Interviewer: The target is a bacterial transcriptional activator domain-containing protein from Gammaproteobacteria.

Target sequence: MAMQFLCSAHRQQLKRSKVVAENRWDEWMEAGREAFAQRDWQSALKYLGCSFELSEMLLSNEDLPSLSNIDRYMVSGHFLAECFARCHENCLQRHCLLAVHHHLLKLLRSPQGLGLSLQRNVEISLQMLARHYEAAGEEETLHACYQETTRLLKHRCH

Starting binder: MVFKSERAKKIAKKAPKLGIEILKDDEKARKIFEEYLNAGSDEEARRAMRKVNQNSEIGIKRLLAFIVVTDNEDLSDEELHEKIKEEIDKI

In silico complex, binder last:
Amino acid sequence: MAMQFLCSAHRQQLKRSKVVAENRWDEWMEAGREAFAQRDWQSALKYLGCSFELSEMLLSNEDLPSLSNIDRYMVSGHFLAECFARCHENCLQRHCLLAVHHHLLKLLRSPQGLGLSLQRNVEISLQMLARHYEAAGEEETLHACYQETTRLLKHRCH
Amino acid sequence: MVFKSERAKKIAKKAPKLGIEILKDDEKARKIFEEYLNAGSDEEARRAMRKVNQNSEIGIKRLLAFIVVTDNEDLSDEELHEKIKEEIDKI
């Protein structure tokens, strides 16, 4: 399920200028960090949600995905997940963590990902999922995630 | 980095300072965190933070340091150092 923080008109505007979109991402991350530091979880969630959605758009609109946009996507997505945790929204936190991890696995399976070294990115997203699943006592689900991820990484290395 | 409140400013300085101590053997991470701390203008700070955010390993470790400091404002630097190390070592 895609979370929506940006309206359709705003999404179209940001798609037309990569420089404007990258600067907007930085501004929203800055505002989100400020709100988070003040424990204003609702404001942090709004700004970081906008950053996360924007980074997903930047990544999806590239003919060849860039490591910088993958990194923006990961940083904003994991920051957003921490906001959901502090709002006691465990399902939304899990959704963010899964969205990031599965997007990286999709890239790993795709022709566009062939020129990228994604192993470390995938490992980090899996460790962030493990933090969540271990805290929730869901070791069987975590084990399944490790098996799926290991299989895909092994297949790619062949 | 531009922060409006004194609380946010304190956190913005403390988290990367403690992160440097934990990541001292990662020269790339250490240099970026030092660039952020030593920034003489908001533009320099934003430029350094952009480097952090364009590297998931550094960016996520910085995030973990930031959230530990934000969550535990009553703890000593030694206690915060231990908690940050615990989180970063999982990555």

All structures here, and all judgments of whether binding rises, falls or holds, are computed rather than measured.

The first trial is R7M+R50Q. The binder's Arg7, in helix 1, hydrogen-bonds to the backbone of target Ala37 and lies against Arg39. Its Arg50, in helix 3, hydrogen-bonds to target Asn23 and forms a salt bridge with Asp26. Which way does affinity shift?

Designer: Downward, by prediction, so the starting design remains the incumbent. Gln50 hydrogen-bonds to Asp26, but Met7 only grazes Ala37, and the binder's N-terminal loop loses contacts. Methionine's side chain cannot donate arginine's hydrogen bond, which may matter, though either replacement could be responsible.

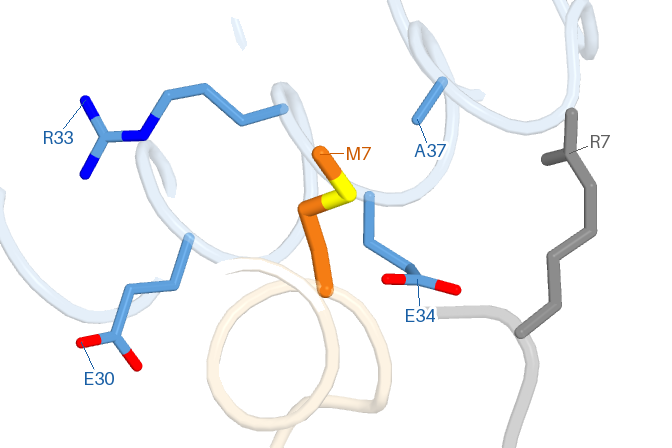
R7M, with the old binder laid onto the new pose, shows the old side chain in gray, the new in orange, and target Glu30, Arg33, Glu34 and Ala37 in blue. Each close-up shows one of several predicted models, with close polar atoms joined by dashes; a bond that most other predictions lack is treated as absent in the text.

Interviewer: In F3H+L64M, the binder's Phe3, in that loop, rests on target Arg33 and Glu34, while Leu64, in helix 4, brushes target Met128 and Arg131. Does complementarity improve?

Designer: No, predicted binding worsens. Met64 settles against Met128, but His3 hardly reaches Glu34, and binder Lys4 and Ser5 lose their backbone hydrogen bonds to it. A loosened loop may outweigh the new packing, but the two effects aren't separated.

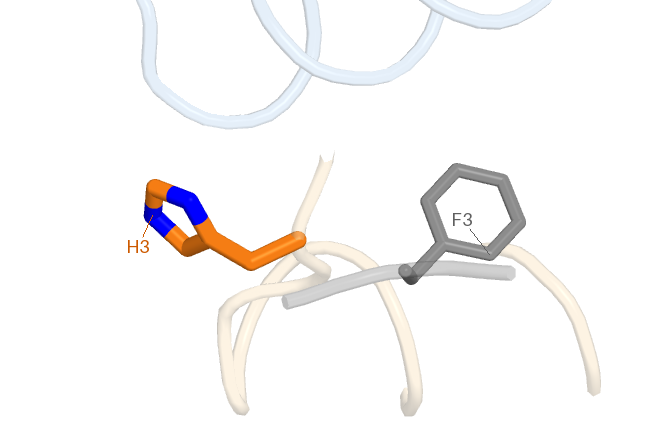
F3H is shown with the old binder overlaid on the new pose and no target residue close enough to draw.

Interviewer: The binder's Phe66, in helix 4, sits against target Arg33, Phe36, Ala37 and Phe79. Does it bind better with F66W?

Designer: No, about the same in the model, and the incumbent stays. Trp66 keeps Arg33 and Phe36 but gives up the other two. The site seems to accept a larger aromatic ring without rewarding it.

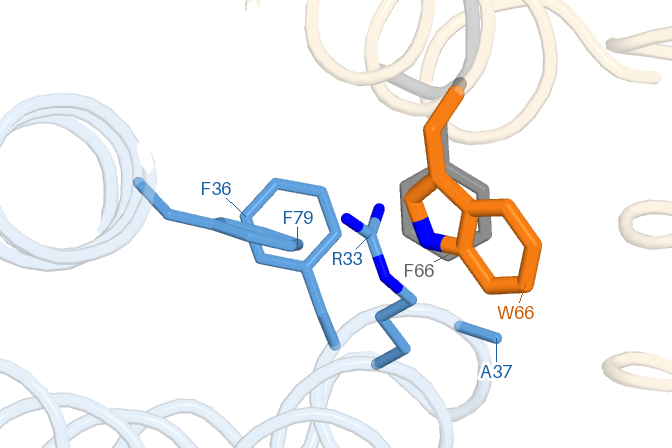
F66W is shown with target Arg33, Phe36, Ala37 and Phe79.

Interviewer: R50S replaces the binder arginine that reaches target Asn23 and Asp26. Where does affinity go?

Designer: In neither direction; it is predicted to hold. Ser50 makes no lasting contact, so that salt bridge appears dispensable, perhaps because water competes well for exposed charges. This points toward R7M as the trouble in the first trial, without proving it.

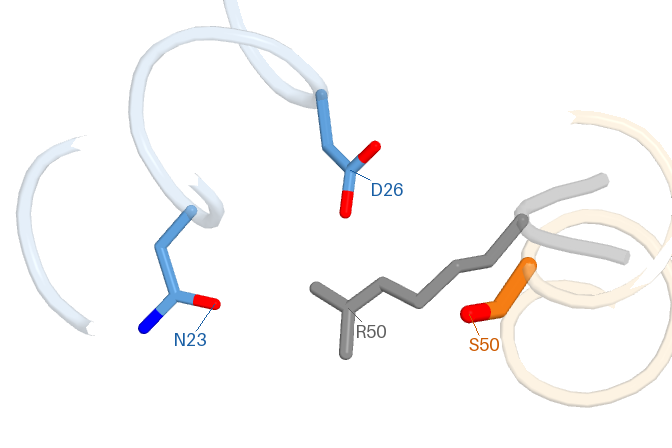
R50S is shown with target Asn23 and Asp26.

Interviewer: The binder's Leu63, in helix 4, nestles against target His78 and Phe79. Does L63H improve the fit?

Designer: No, computed binding worsens. His63 touches Phe79 and Glu82 but leaves His78, and a new backbone hydrogen bond from binder Asn55 to target Asp71 doesn't compensate. A polar ring probably suits this aromatic patch less well than leucine does.

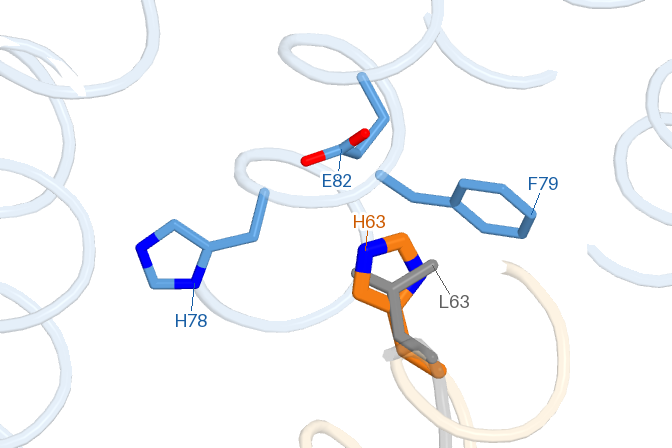
L63H is shown with target His78, Phe79 and Glu82.

Interviewer: R7I+L64E changes the binder arginine beside target Ala37 and Arg39, and the leucine skimming target Met128 and Arg131. Is binding better?

Designer: No, it is predicted to be worse. Glu64 gains a salt bridge with Arg131, but Ile7 has no stable partner, and binder Phe3 and Lys4 lose their hold on target Glu34. Both hydrophobic replacements of Arg7 accompany a loosened loop, though neither comes alone.

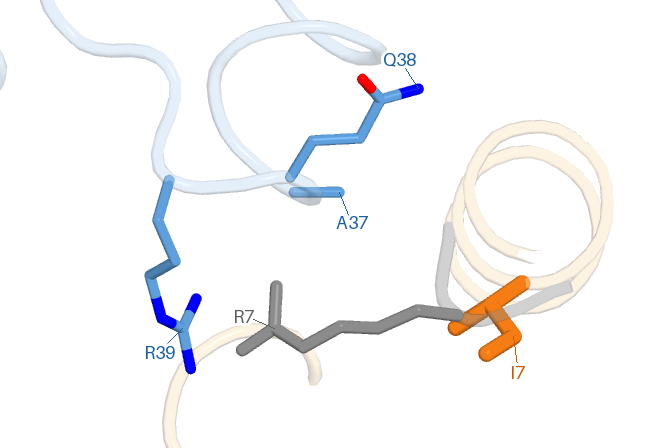
R7I is shown with target Ala37, Gln38 and Arg39.

Interviewer: The binder's Ser5, in the loop, makes a backbone hydrogen bond to target Glu34 and leans on Gln38. How does S5P shift affinity?

Designer: Downward, the model says. Pro5 barely meets Gln38, and binder Phe3 and Lys4 lose contacts too. Proline lacks a backbone NH and restricts the chain's shape, which likely disrupts the loop's approach to Glu34.

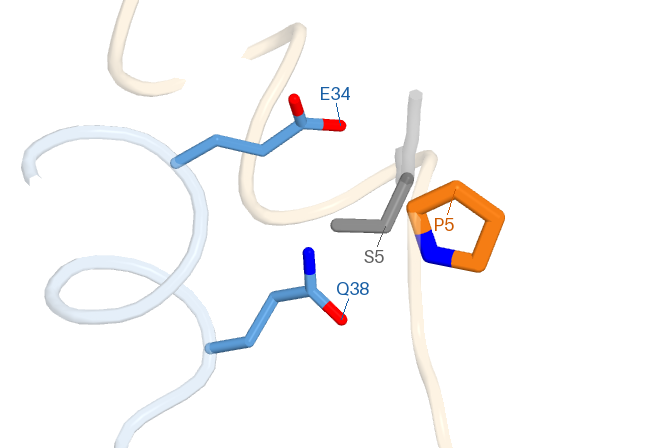
S5P is shown with target Glu34 and Gln38.

Interviewer: The binder's Thr70, in helix 4, touches target Phe36 and makes a backbone hydrogen bond to Arg39. Does T70D improve complementarity?

Designer: Yes, predicted binding improves, and this becomes the incumbent. Asp70 forms salt bridges with target Arg39 and Arg86, and binder Arg50 gains one with target Glu30. A carboxylate between two arginines plausibly explains the gain. Binder Lys4, Ser5 and Arg7 lose hydrogen bonds, so those aren't indispensable.

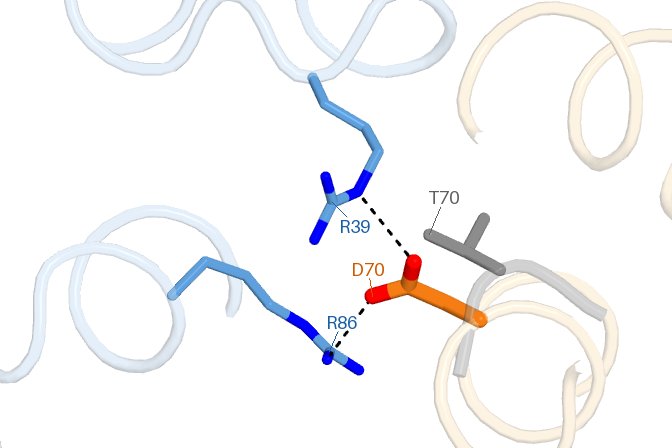
T70D is shown with target Arg39 and Arg86, the old binder overlaid on the new pose.

Interviewer: In this incumbent, the binder's terminal Met1 lies on target Glu34 and Gln38. Does it bind better with M1Y?

Designer: No, about the same by prediction, so Met1 stays. Tyr1 finds no steady partner, and some helix 3 contacts shuffle. A mobile chain end probably contributes little.

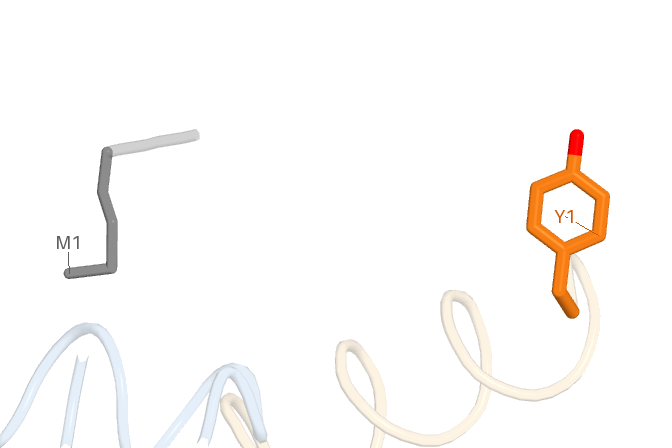
M1Y is shown with the old binder overlaid on the new pose and no target residue within drawing range.

Interviewer: The binder's Ile67, in helix 4, now rests on target Glu82. Which way does I67V move affinity?

Designer: Neither way; modelled affinity is unchanged and the incumbent stands. Val67 still reaches Glu82, while contacts elsewhere come and go. Isoleucine's extra carbon seems unnecessary.

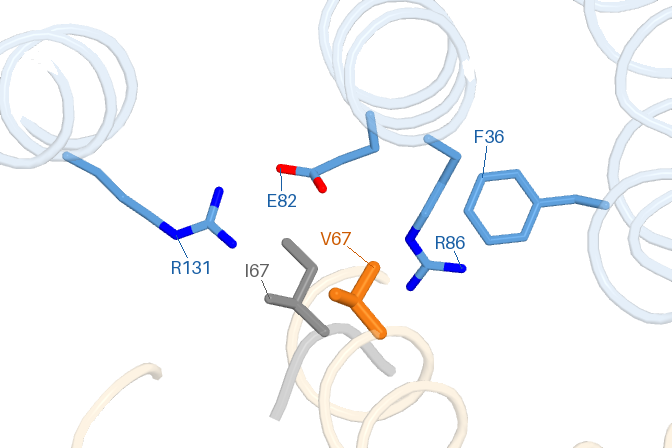
I67V is shown with target Phe36, Glu82, Arg86 and Arg131.

Interviewer: The binder's Phe3 now leans on target Gln38. Does F3P make a better match?

Designer: No, predicted binding is unchanged, and Phe3 stays. Pro3 makes no persistent contact, so the ring appears to add little in this pose.

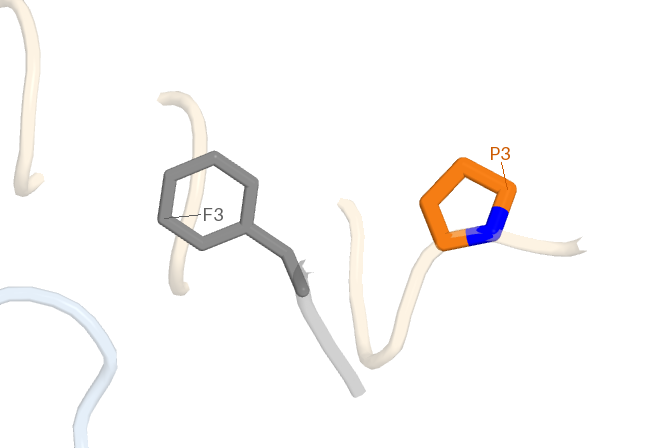
F3P is shown with the old binder overlaid on the new pose and no target residue near enough to include.

Interviewer: M1R puts a positive side chain where the binder's methionine meets target Glu34 and Gln38. Is binding better?

Designer: No, it is expected to be about the same, so nothing is adopted. Arg1 forms no lasting pair with Glu34. A nearby opposite charge apparently isn't enough to pin down a free end.

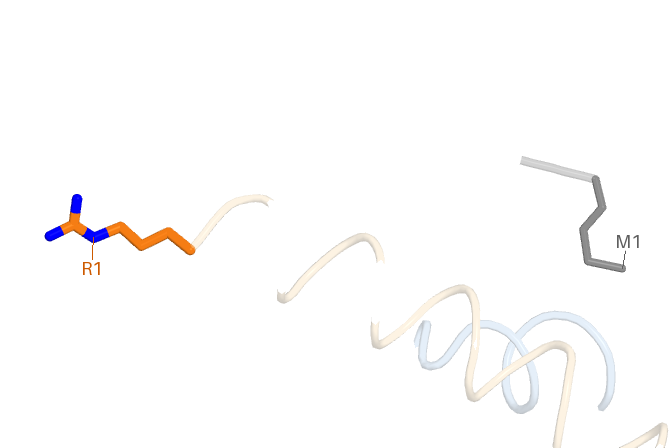
M1R is shown with the old binder overlaid on the new pose and no target residue close enough to appear.

Interviewer: The binder's Arg46, in helix 3, lies against target Glu30 and forms a salt bridge with it. What does R46K do to affinity?

Designer: Predicted affinity holds, as does the incumbent. The shorter Lys46 keeps the charge but only grazes Glu30, suggesting another salt bridge that matters little.

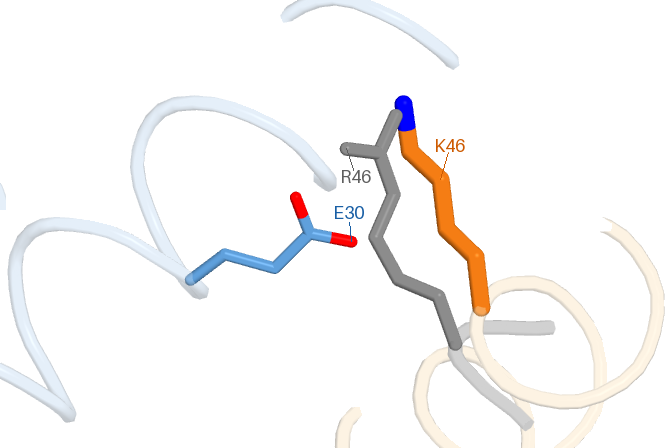
R46K is shown with target Glu30.

Interviewer: In N53D+F66W, the binder's Asn53, in helix 3, touches target Trp25 and Met29 and hydrogen-bonds to Arg33. Its Phe66 now contacts target Phe36, Ala37 and Trp41. Does complementarity improve?

Designer: Yes, computed binding improves, and both replacements enter the incumbent. Asp53 keeps its packing and forms a salt bridge with Arg33, while Trp66 meets Phe36, Trp41 and Arg86. Binder Arg62 also no longer sits near Arg33's like charge. F66W alone made no difference earlier, which hints at the new charge pair, but that was before T70D, so the credit remains uncertain.

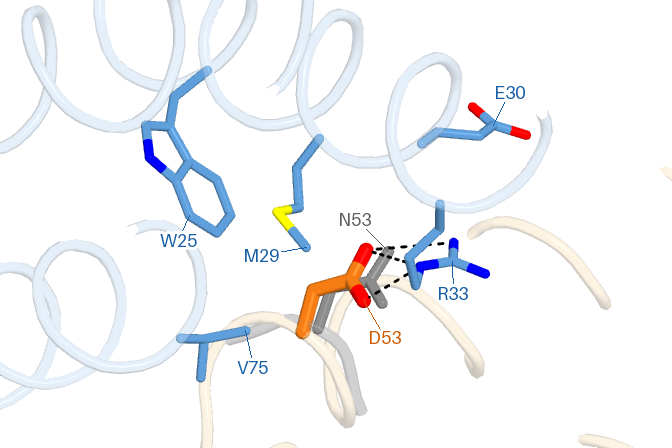
N53D is shown with target Trp25, Met29, Glu30, Arg33 and Val75.

Interviewer: F3Y+I67Y puts tyrosines where the binder's Phe3 touches target Gln38 and its Ile67 touches target Glu82. Does it bind better?

Designer: No, about the same in the prediction, and neither is kept. Tyr3 moves to target Ala37 and Tyr67 adds target Phe36, while the loop loses backbone hydrogen bonds to Gln38. Gains and losses may cancel.

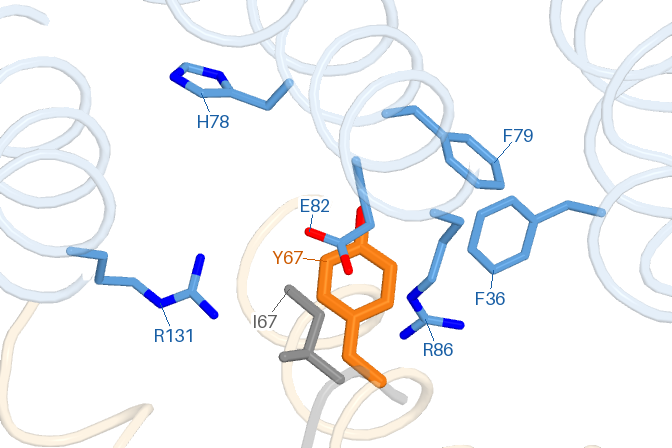
I67Y is shown with target Phe36, His78, Phe79, Glu82, Arg86 and Arg131.

Interviewer: The binder's Arg62, in helix 4, has no steady target contact in the incumbent. Which way does R62F shift affinity?

Designer: Upward, by prediction, making a new incumbent. Phe62 has no steady contact either, but the pose shifts: binder Val2 returns to target Glu30, and Phe3 to Arg33 and Glu34. Direct contacts don't explain the gain. Removing a positive charge that once sat near Arg33 might help, as might altered packing within the binder.

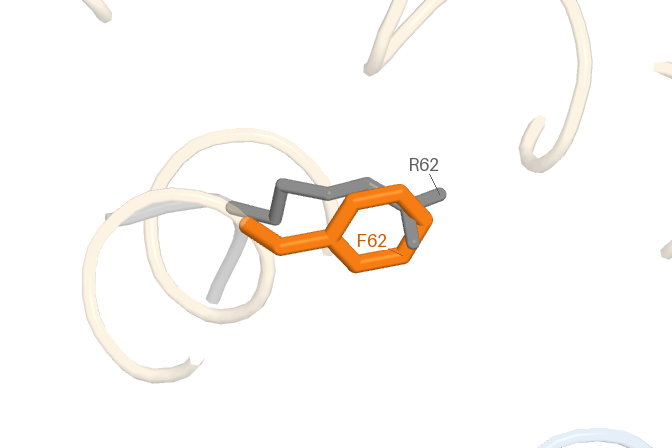
R62F is shown with no target residue close enough to draw.

Interviewer: Which design is best overall?

Designer: The one carrying N53D+R62F+F66W+T70D. It is predicted to bind far better than the start, with a confidently modelled interface.

Final binder: MVFKSERAKKIAKKAPKLGIEILKDDEKARKIFEEYLNAGSDEEARRAMRKVDQNSEIGIKFLLAWIVVDDNEDLSDEELHEKIKEEIDKI

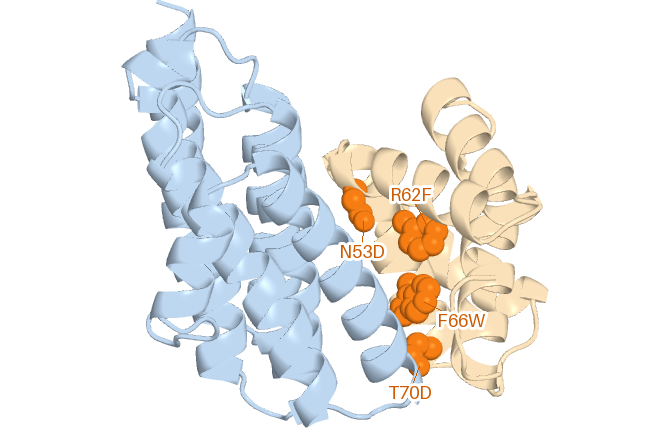
The final complex shows the target in pale blue, the binder in pale orange, and the side chains that differ from the start as orange spheres.

Interviewer: What does this target want from a binder?

Designer: The predictions favor acidic side chains facing its arginines: Asp70 by target Arg39 and, less certainly, Asp53 by target Arg33. Binder helix 4 carries much of the interface. There they favor leucine at 63 against target His78 and Phe79, accept either phenylalanine or tryptophan at 66 and varied sizes at 67, and prefer phenylalanine to arginine at 62.

The model also places binder Ser56 on target Asp71 and Asn121, Glu57 on Arg120, and Ile60 on His78, Ile124 and Met128, though no trial tests them.

Binder positions 1, 46 and 50 look tolerant, as does 3 once Asp70 is present. The predictions argue against histidine at 63 and proline at 5 and, more tentatively, against hydrophobic replacements of Arg7 or the paired changes at 64.